The target is an ACT domain protein from Eubacteriaceae.

Target sequence: MLAKEKQLSVFIENKVGHLAAATDILAQNNISIRALFVYDSTEYAILRLIVDDPYKAMALFQEAGKVVRMIDIMVVEPIDEPGMMNRIFHLLSNNNINVDYAYPYAVKDAPYMLIMATSDQEKAFDLIRESGFAVV

Starting nanobody, numbered sequentially along the chain: QVQLVESGGGMVQPGGSLRLSCAASGFTFSDDMDSWVRRAPGKGPEWVSYIQQGDGLTFYADSVKGRFTISRDNAKNTLYLQMNSLKPEDTALYYCARIDLSPGFLGYWGQGTQVTVSS

Predicted structure:
Amino acid sequence: MLAKEKQLSVFIENKVGHLAAATDILAQNNISIRALFVYDSTEYAILRLIVDDPYKAMALFQEAGKVVRMIDIMVVEPIDEPGMMNRIFHLLSNNNINVDYAYPYAVKDAPYMLIMATSDQEKAFDLIRESGFAVV
Amino acid sequence: QVQLVESGGGMVQPGGSLRLSCAASGFTFSDDMDSWVRRAPGKGPEWVSYIQQGDGLTFYADSVKGRFTISRDNAKNTLYLQMNSLKPEDTALYYCARIDLSPGFLGYWGQGTQVTVSS
Repeated sequence: MLAKEKQLSVFIENKVGHLAAATDILAQNNISIRALFVYDSTEYAILRLIVDDPYKAMALFQEAGKVVRMIDIMVVEPIDEPGMMNRIFHLLSNNNINVDYAYPYAVKDAPYMLIMATSDQEKAFDLIRESGFAVV
Repeated sequence: QVQLVESGGGMVQPGGSLRLSCAASGFTFSDDMDSWVRRAPGKGPEWVSYIQQGDGLTFYADSVKGRFTISRDNAKNTLYLQMNSLKPEDTALYYCARIDLSPGFLGYWGQGTQVTVSS
């Protein structure tokens, strides 16, 4: 699968309980987390989320006074052969596209997939689609 | 390329006021989260206040709520912190920081300006 999903990014202070409080908002409103990545520094964190109802989640975060952003983000299923992900990374590097981060995306009964953030999402998506390295 | 320069710190008696400024250069984002962070002696960072550009939503730590006011002048690319009714516990090195939630960016930090509240 090569697709786009909505990712939420939520600013979190590095204080005990703040990550749990943010995810409580989702749990209390029956929003399932499909993928999660925490960027953590000594001063703060950014919680990156793929959820089943991203627009509802965004509204709930905003109502709770959280700083939140939504973007389109790429989901990549490499061809199930050794070295395909390496070929994808070289494809992007050879086209001056940086991979800023990646994390697993779990879909029931589906093969390995990655959420991938790059310096040029549209160009990266088109290159990967035409490469033969990923399931389209 | 991005620079943040704090100014306006100094020594002040309890109950006094100071206004901190943070001049930014290098670029402007309409969605930036701009913030003031302080580090008191022997303590970790405390997020004092932040403001989101688009809707102007503000946050204040409970310890400063009602006494401090954050503001931003987009034309001058300058962030302010008005600090009133200062207390000895407000003594800290104050930094401005710009946090971008977009992929590929880390936060930008200034060098800090010292605020000392003592009689």

No experiment stands behind these structures or binding outcomes; all are computed predictions.

## Trial 1

Binder M33 in CDR1 rests against target F11 and V67, and binder Q52 in CDR2 also meets V67. Would ordering M33L/Q52L give a better binder than the starting sequence?

Prediction: No, a worse binder. The variant cannot be placed reliably on the target, so no contacts explain the loss. The starting design remains the parent sequence.

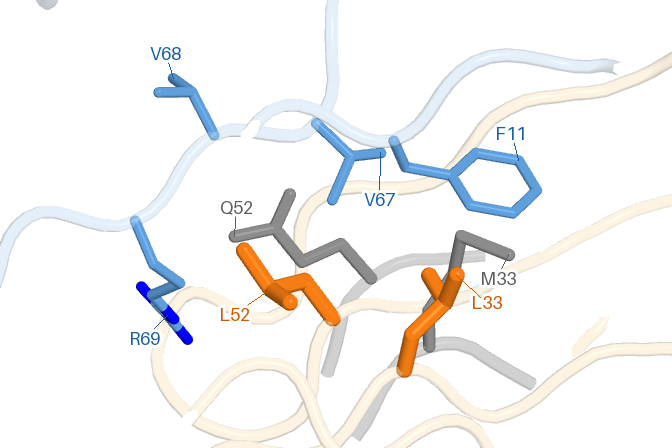
M33L/Q52L near target F11, V67 and R69, with old side chains gray, new ones orange and target residues blue. Throughout, dashed lines are the polar contacts of just the one model drawn; the text follows the consensus of the predictions, so the two can differ.

## Trial 2

In CDR3, binder L101 touches target S9, F11, I46, V67 and R69, and its backbone hydrogen-bonds to R48. Binder L106 lies against target Y39. How does L101Y/L106V compare with the parent sequence?

Prediction: It probably underperforms by a wide margin. No dependable complex emerges. Tyrosine may be too bulky for the closely surrounded position 101, although neither substitution is tested alone.

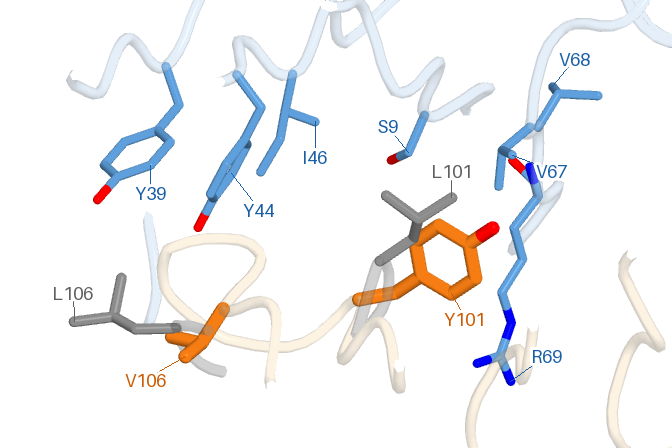
L101Y/L106V near target S9, Y39, I46, V67 and R69.

## Trial 3

Binder Q52 contacts target V67, and binder L106 contacts target Y39. Does Q52V/L106I improve recognition of the target?

Prediction: Yes, recognition improves greatly, and this variant becomes the parent sequence. V52 keeps the V67 contact, I106 grazes target Y44, and the binder shifts. Binder F105 gains contacts with target S9 and F11 and a backbone hydrogen bond to Y44, while binder L101 lets go of F11, I46 and R48. Nonpolar valine plausibly suits V67, and isoleucine may help reseat CDR3, but the credit cannot be divided.

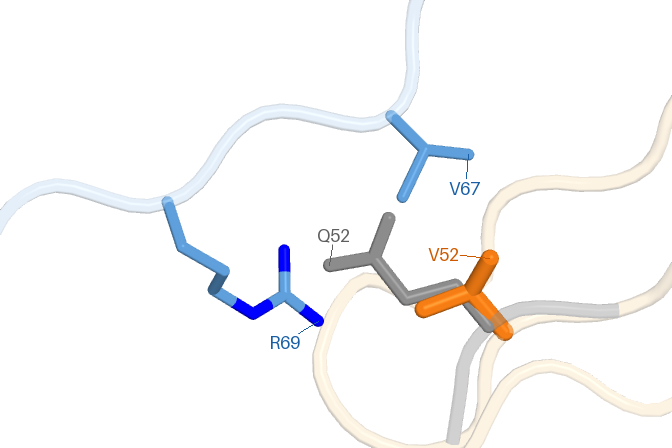
Q52V beside target V67 and R69.

## Trial 4

Binder D31 in CDR1 now forms a salt bridge with target R69, while binder D55 in CDR2 has no lasting target contact. Would binding be better or worse after D31E/D55Y?

Prediction: Much worse, apparently. The variant has no trustworthy placement. Glutamate keeps the negative charge, so its extra length or the bulky tyrosine at 55 could be responsible.

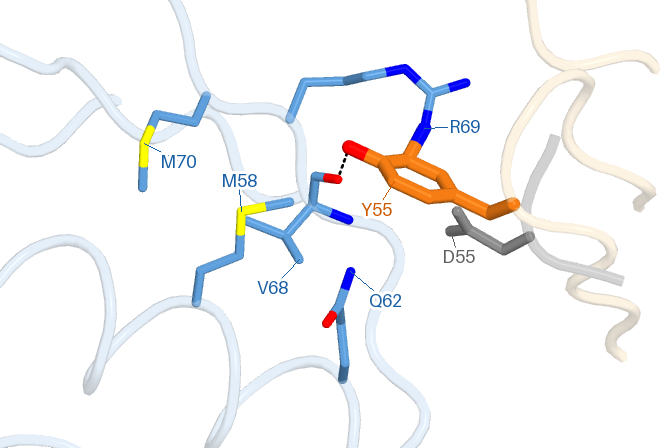
D55Y near target M58, Q62 and R69.

## Trial 5

In CDR3, binder G104 brushes target I46 and R48, and the backbone of binder G107 hydrogen-bonds to target Y44. Would the G104P/G107A variant bind better or worse than the parent sequence?

Prediction: Worse than the parent sequence. P104 gains a backbone hydrogen bond to R48 and contacts with target D100 and Y101. A107 touches Y44 without the hydrogen bond. Binder Y50 and I99 pick up target E13 and F11, respectively, but binder F105 loses F11. Replacing two flexible glycines may cost more than the added contacts repay.

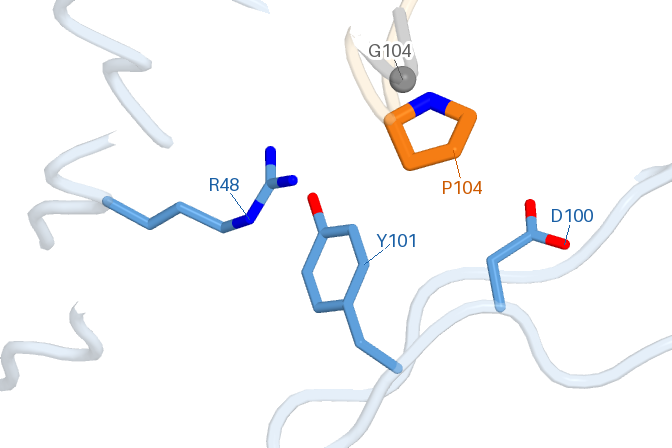
G104P beside target R48, D100 and Y101.

## Trial 6

In CDR2, binder V52 sits against target V67, and binder L57 against target G65. Would ordering V52R/L57T give a better binder than the parent sequence?

Prediction: No, a far worse binder. R52 touches target Q62 and V67 and hydrogen-bonds to the backbone of Q62 and K66, while T57 hardly reaches G65. The binder shifts: its L101 regains I46 and R48, but D31 loses its salt bridge and F105 leaves S9 and F11. The new polar contacts may draw the binder out of a more favorable position.

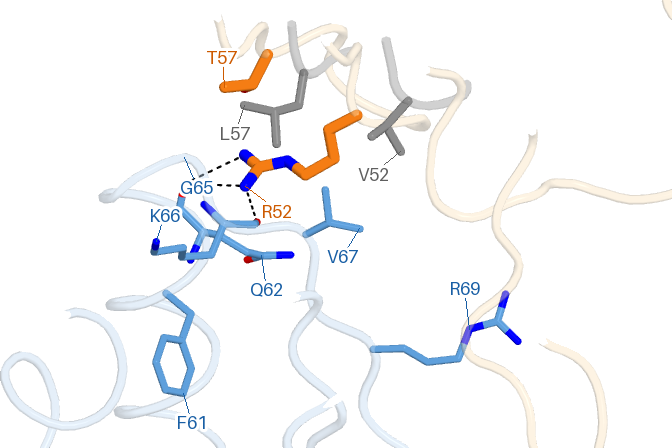
V52R/L57T near target Q62, G65, K66 and V67.

## Trial 7

Binder D55 has no consistent target partner, and binder I106 only skims target Y44. How does D55G/I106L compare with the parent sequence?

Prediction: It probably falls far short. With no reliable complex, the cause is unclear. Both positions may matter more for loop shape than for direct contact.

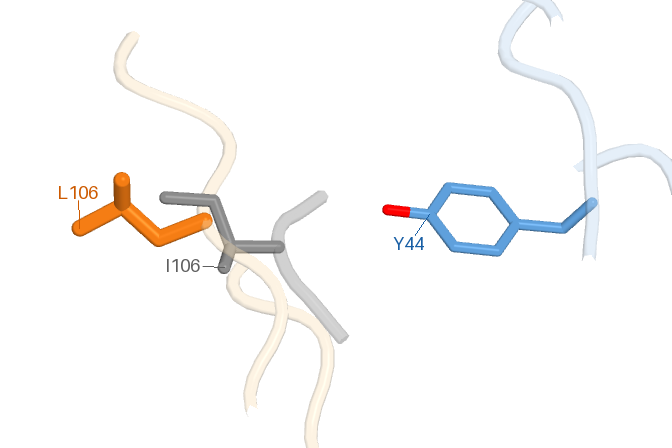
I106L beside target Y44.

## Trial 8

The backbone of binder P103 hydrogen-bonds to target R48. Binder F105 nestles among target S9, F11, I46 and R69, with a backbone hydrogen bond to Y44. Does P103Y/F105M improve recognition?

Prediction: No, recognition worsens sharply. Y103 meets target I71 and Q121, and M105 moves to target F37, Y39 and Y101. Binder L101 picks up S9, F11 and R48. This rearrangement suggests that the aromatic ring at 105, the rigid proline or both keep CDR3 seated.

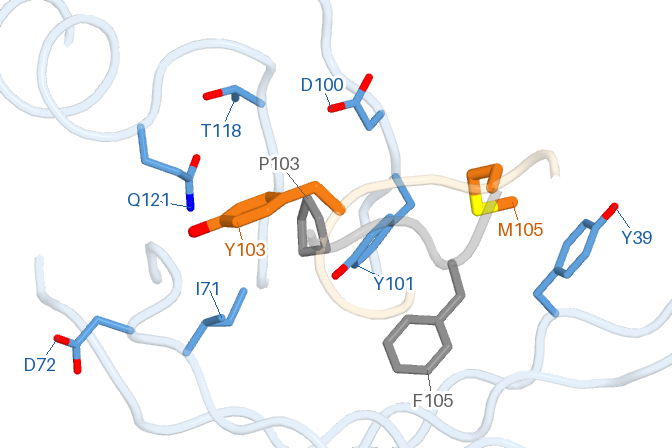
P103Y/F105M near target Y39, I71, Y101 and Q121, with the old binder laid onto the new pose.

## Trial 9

Binder D55 makes no persistent target contact, and binder G107 hydrogen-bonds through its backbone to target Y44. Would binding be better or worse after D55K/G107S?

Prediction: Worse, apparently. K55 grazes target R69, S107 touches and hydrogen-bonds to Y44, and binder R39 gains a salt bridge with target E43. These gains do not explain the decline. A positive charge near R69 or the loss of glycine's flexibility might.

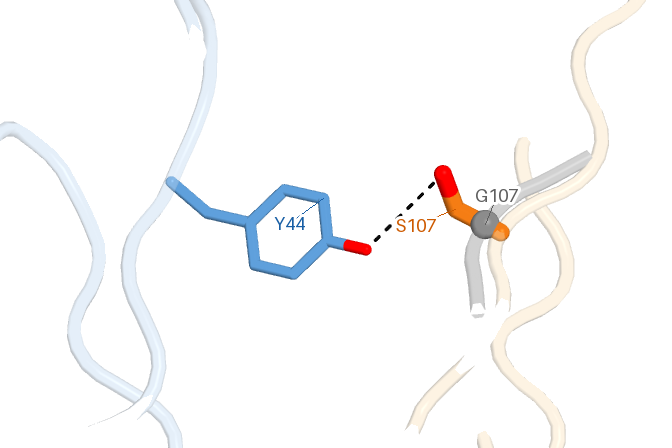
G107S beside target Y44.

## Trial 10

Binder S102 has no stable contact with the target, and binder G104 lightly touches target I46 and R48. Would the S102G/G104L variant bind better or worse than the parent sequence?

Prediction: Better, and it becomes the new parent sequence. G102 still has no steady partner, while L104 lies against target D100 and Y101 and makes a backbone hydrogen bond to R48. Binder I99 gains target F11, and binder F59 loses target E13. Leucine plausibly covers part of the Y101 ring, and glycine may ease the turn. Proline reaches the same residues in trial 5, so its rigidity or the accompanying G107A may offset the benefit there.

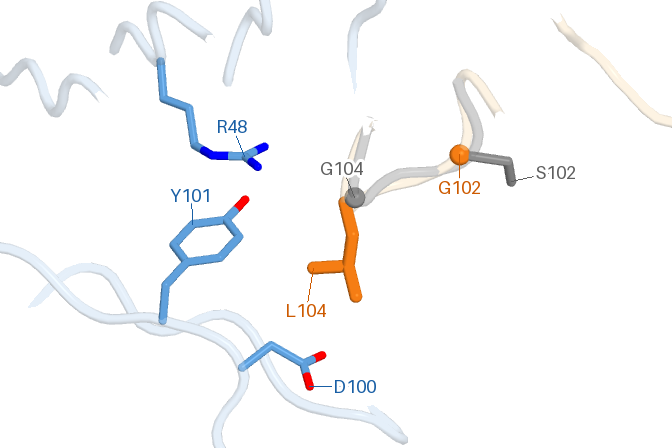
S102G/G104L near target R48, D100 and Y101.

## Trial 11

Binder D31 pairs its charge with target R69, and binder I106 just reaches target Y44. Would ordering D31Y/I106R give a better binder than the parent sequence?

Prediction: No, a worse binder. Y31 finds no lasting contact, R106 only brushes Y44, and binder I99 loses target F11. The missing salt bridge is a likely contributor.

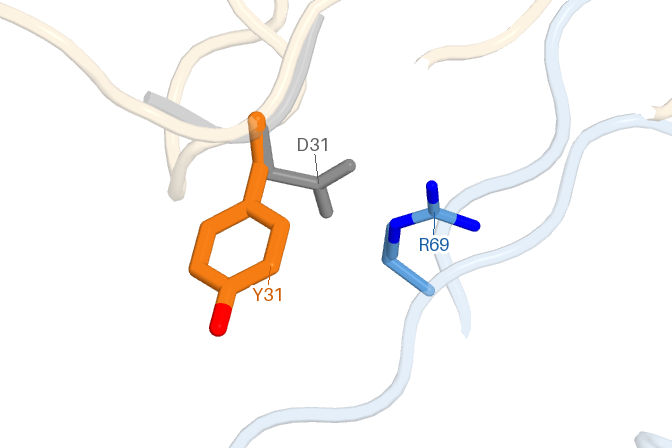
D31Y near target R69.

## Trial 12

Binder L101 leans on target V67 and R69, and the backbone of binder P103 hydrogen-bonds to target R48. How does L101T/P103Y compare with the parent sequence?

Prediction: It probably does much worse. T101 touches and hydrogen-bonds to R69 but leaves V67. Y103 trades the R48 bond for glancing contacts, including target I71 and D100, and binder F105 loses target F11. These additions seem a poor exchange for close nonpolar contact and a backbone anchor.

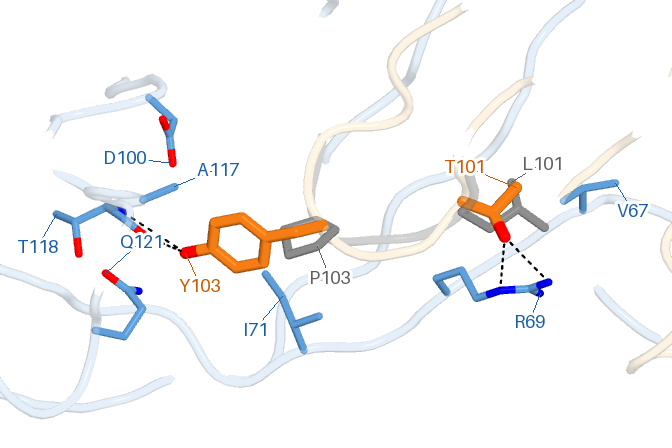
L101T/P103Y near target V67, R69, I71 and D100.

## Trial 13

Binder L104 contacts target D100 and Y101, with a backbone hydrogen bond to R48. The backbone of binder G107 bonds to target Y44. Does L104S/G107P improve recognition?

Prediction: No, recognition worsens. S104 keeps only the R48 bond, and P107 touches Y44 without bonding to it. Binder P103 gains a backbone hydrogen bond to Y101, but binder I99 loses Y44. Serine is probably too small to replace leucine, and proline restricts the backbone and lacks an amide hydrogen.

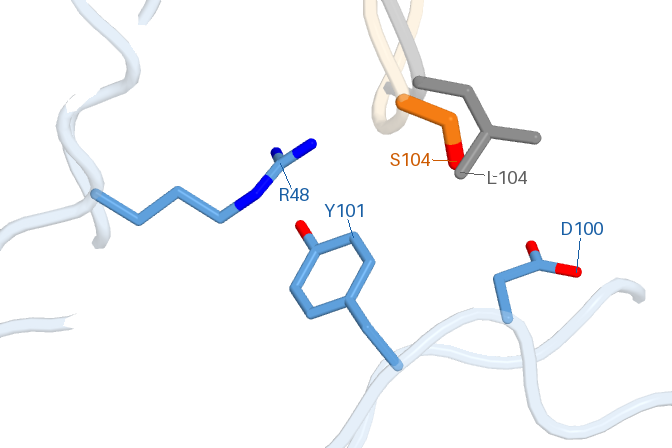
L104S beside target R48, D100 and Y101.

## Trial 14

Binder D31 holds the salt bridge to target R69, and binder G107 the backbone hydrogen bond to target Y44. Would binding be better or worse after D31N/G107Y?

Prediction: Far worse, apparently. No credible bound arrangement is available to inspect. Asparagine removes the charge and tyrosine may crowd Y44, so either could contribute.

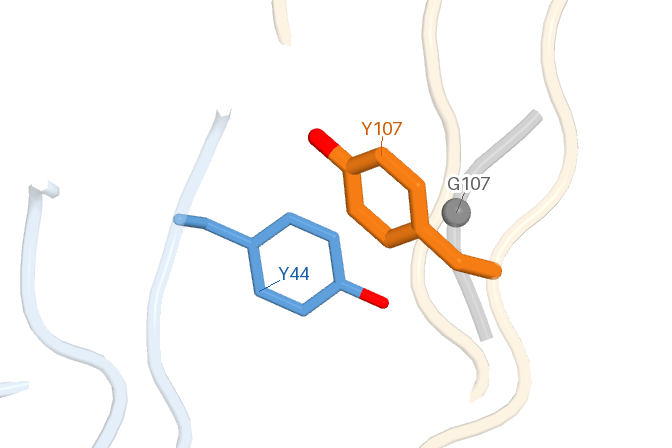
G107Y beside target Y44.

## Trial 15

Binder L104 rests on target D100 and Y101 and bonds through its backbone to R48, while binder I106 grazes target Y44. Would the L104G/I106L variant bind better or worse than the parent sequence?

Prediction: Worse than the parent sequence. G104 retains the R48 bond but gives up D100 and Y101. L106 still skims Y44, and binder I99 loses target F11. As in trial 13, the side chain at 104 appears useful, though the second substitution may share the blame.

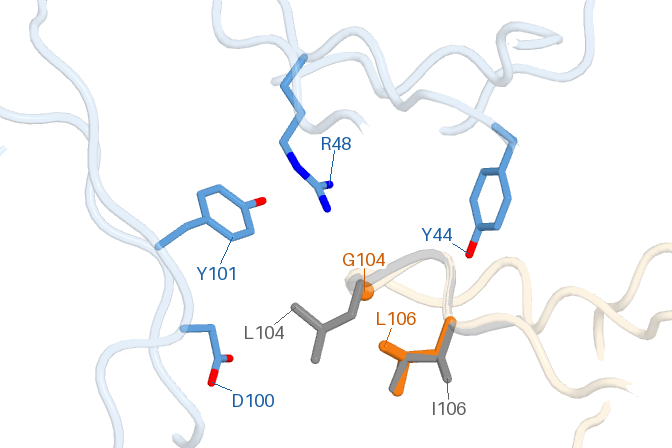
L104G/I106L near target Y44, R48, D100 and Y101.

## Trial 16

Binder Y50 in CDR2 lies against target V67, and binder P103 makes a backbone hydrogen bond to target R48. Would ordering Y50N/P103S give a better binder than the parent sequence?

Prediction: No, a much worse binder. Its position on the target is too uncertain to assign contacts. Smaller polar residues might uncover V67 and loosen CDR3.

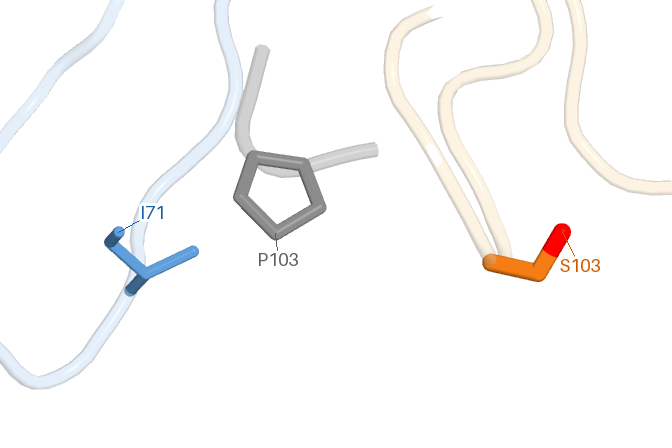
P103S near target I71, with the variant laid onto the earlier design's pose.

## What the predictions favor

The best design of the series comes from trial 10. It carries Q52V/S102G/G104L/L106I and is predicted to bind far better than the start, with a confidently modelled interface.

Final sequence: QVQLVESGGGMVQPGGSLRLSCAASGFTFSDDMDSWVRRAPGKGPEWVSYIVQGDGLTFYADSVKGRFTISRDNAKNTLYLQMNSLKPEDTALYYCARIDLGPLFIGYWGQGTQVTVSS

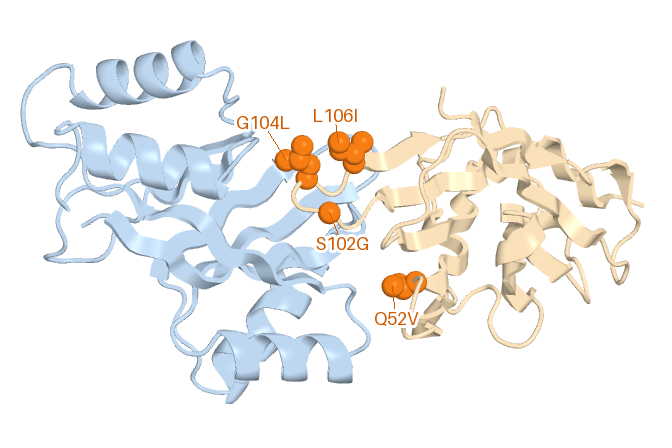
The whole final complex, with the target pale blue, the binder pale orange and side chains that differ from the start as orange spheres.

The predictions favor nonpolar and aromatic cover for target F11, Y44, I46 and V67. Binder M33, Y50, V52 and L101 surround V67, I99 spans F11 and Y44, and F105 sits against F11 and I46. Framework residues P45, W47 and W109, never varied here, meet the target around E43.

In CDR3, the favored combination is glycine at 102, proline at 103, leucine at 104 against target D100 and Y101, phenylalanine at 105, isoleucine at 106 and glycine at 107. This loop offers backbone hydrogen bonds to target R48 and Y44, while aspartate at binder position 31 pairs with target R69.

Because substitutions come in pairs, preferences at single positions remain inferences. The predictions argue against replacing binder D31, P103 or G107, shrinking L104, or putting polar or charged residues in place of those around target V67. Every variant that changes binder D55 also fares worse, so a residue without a steady contact is not necessarily free to change.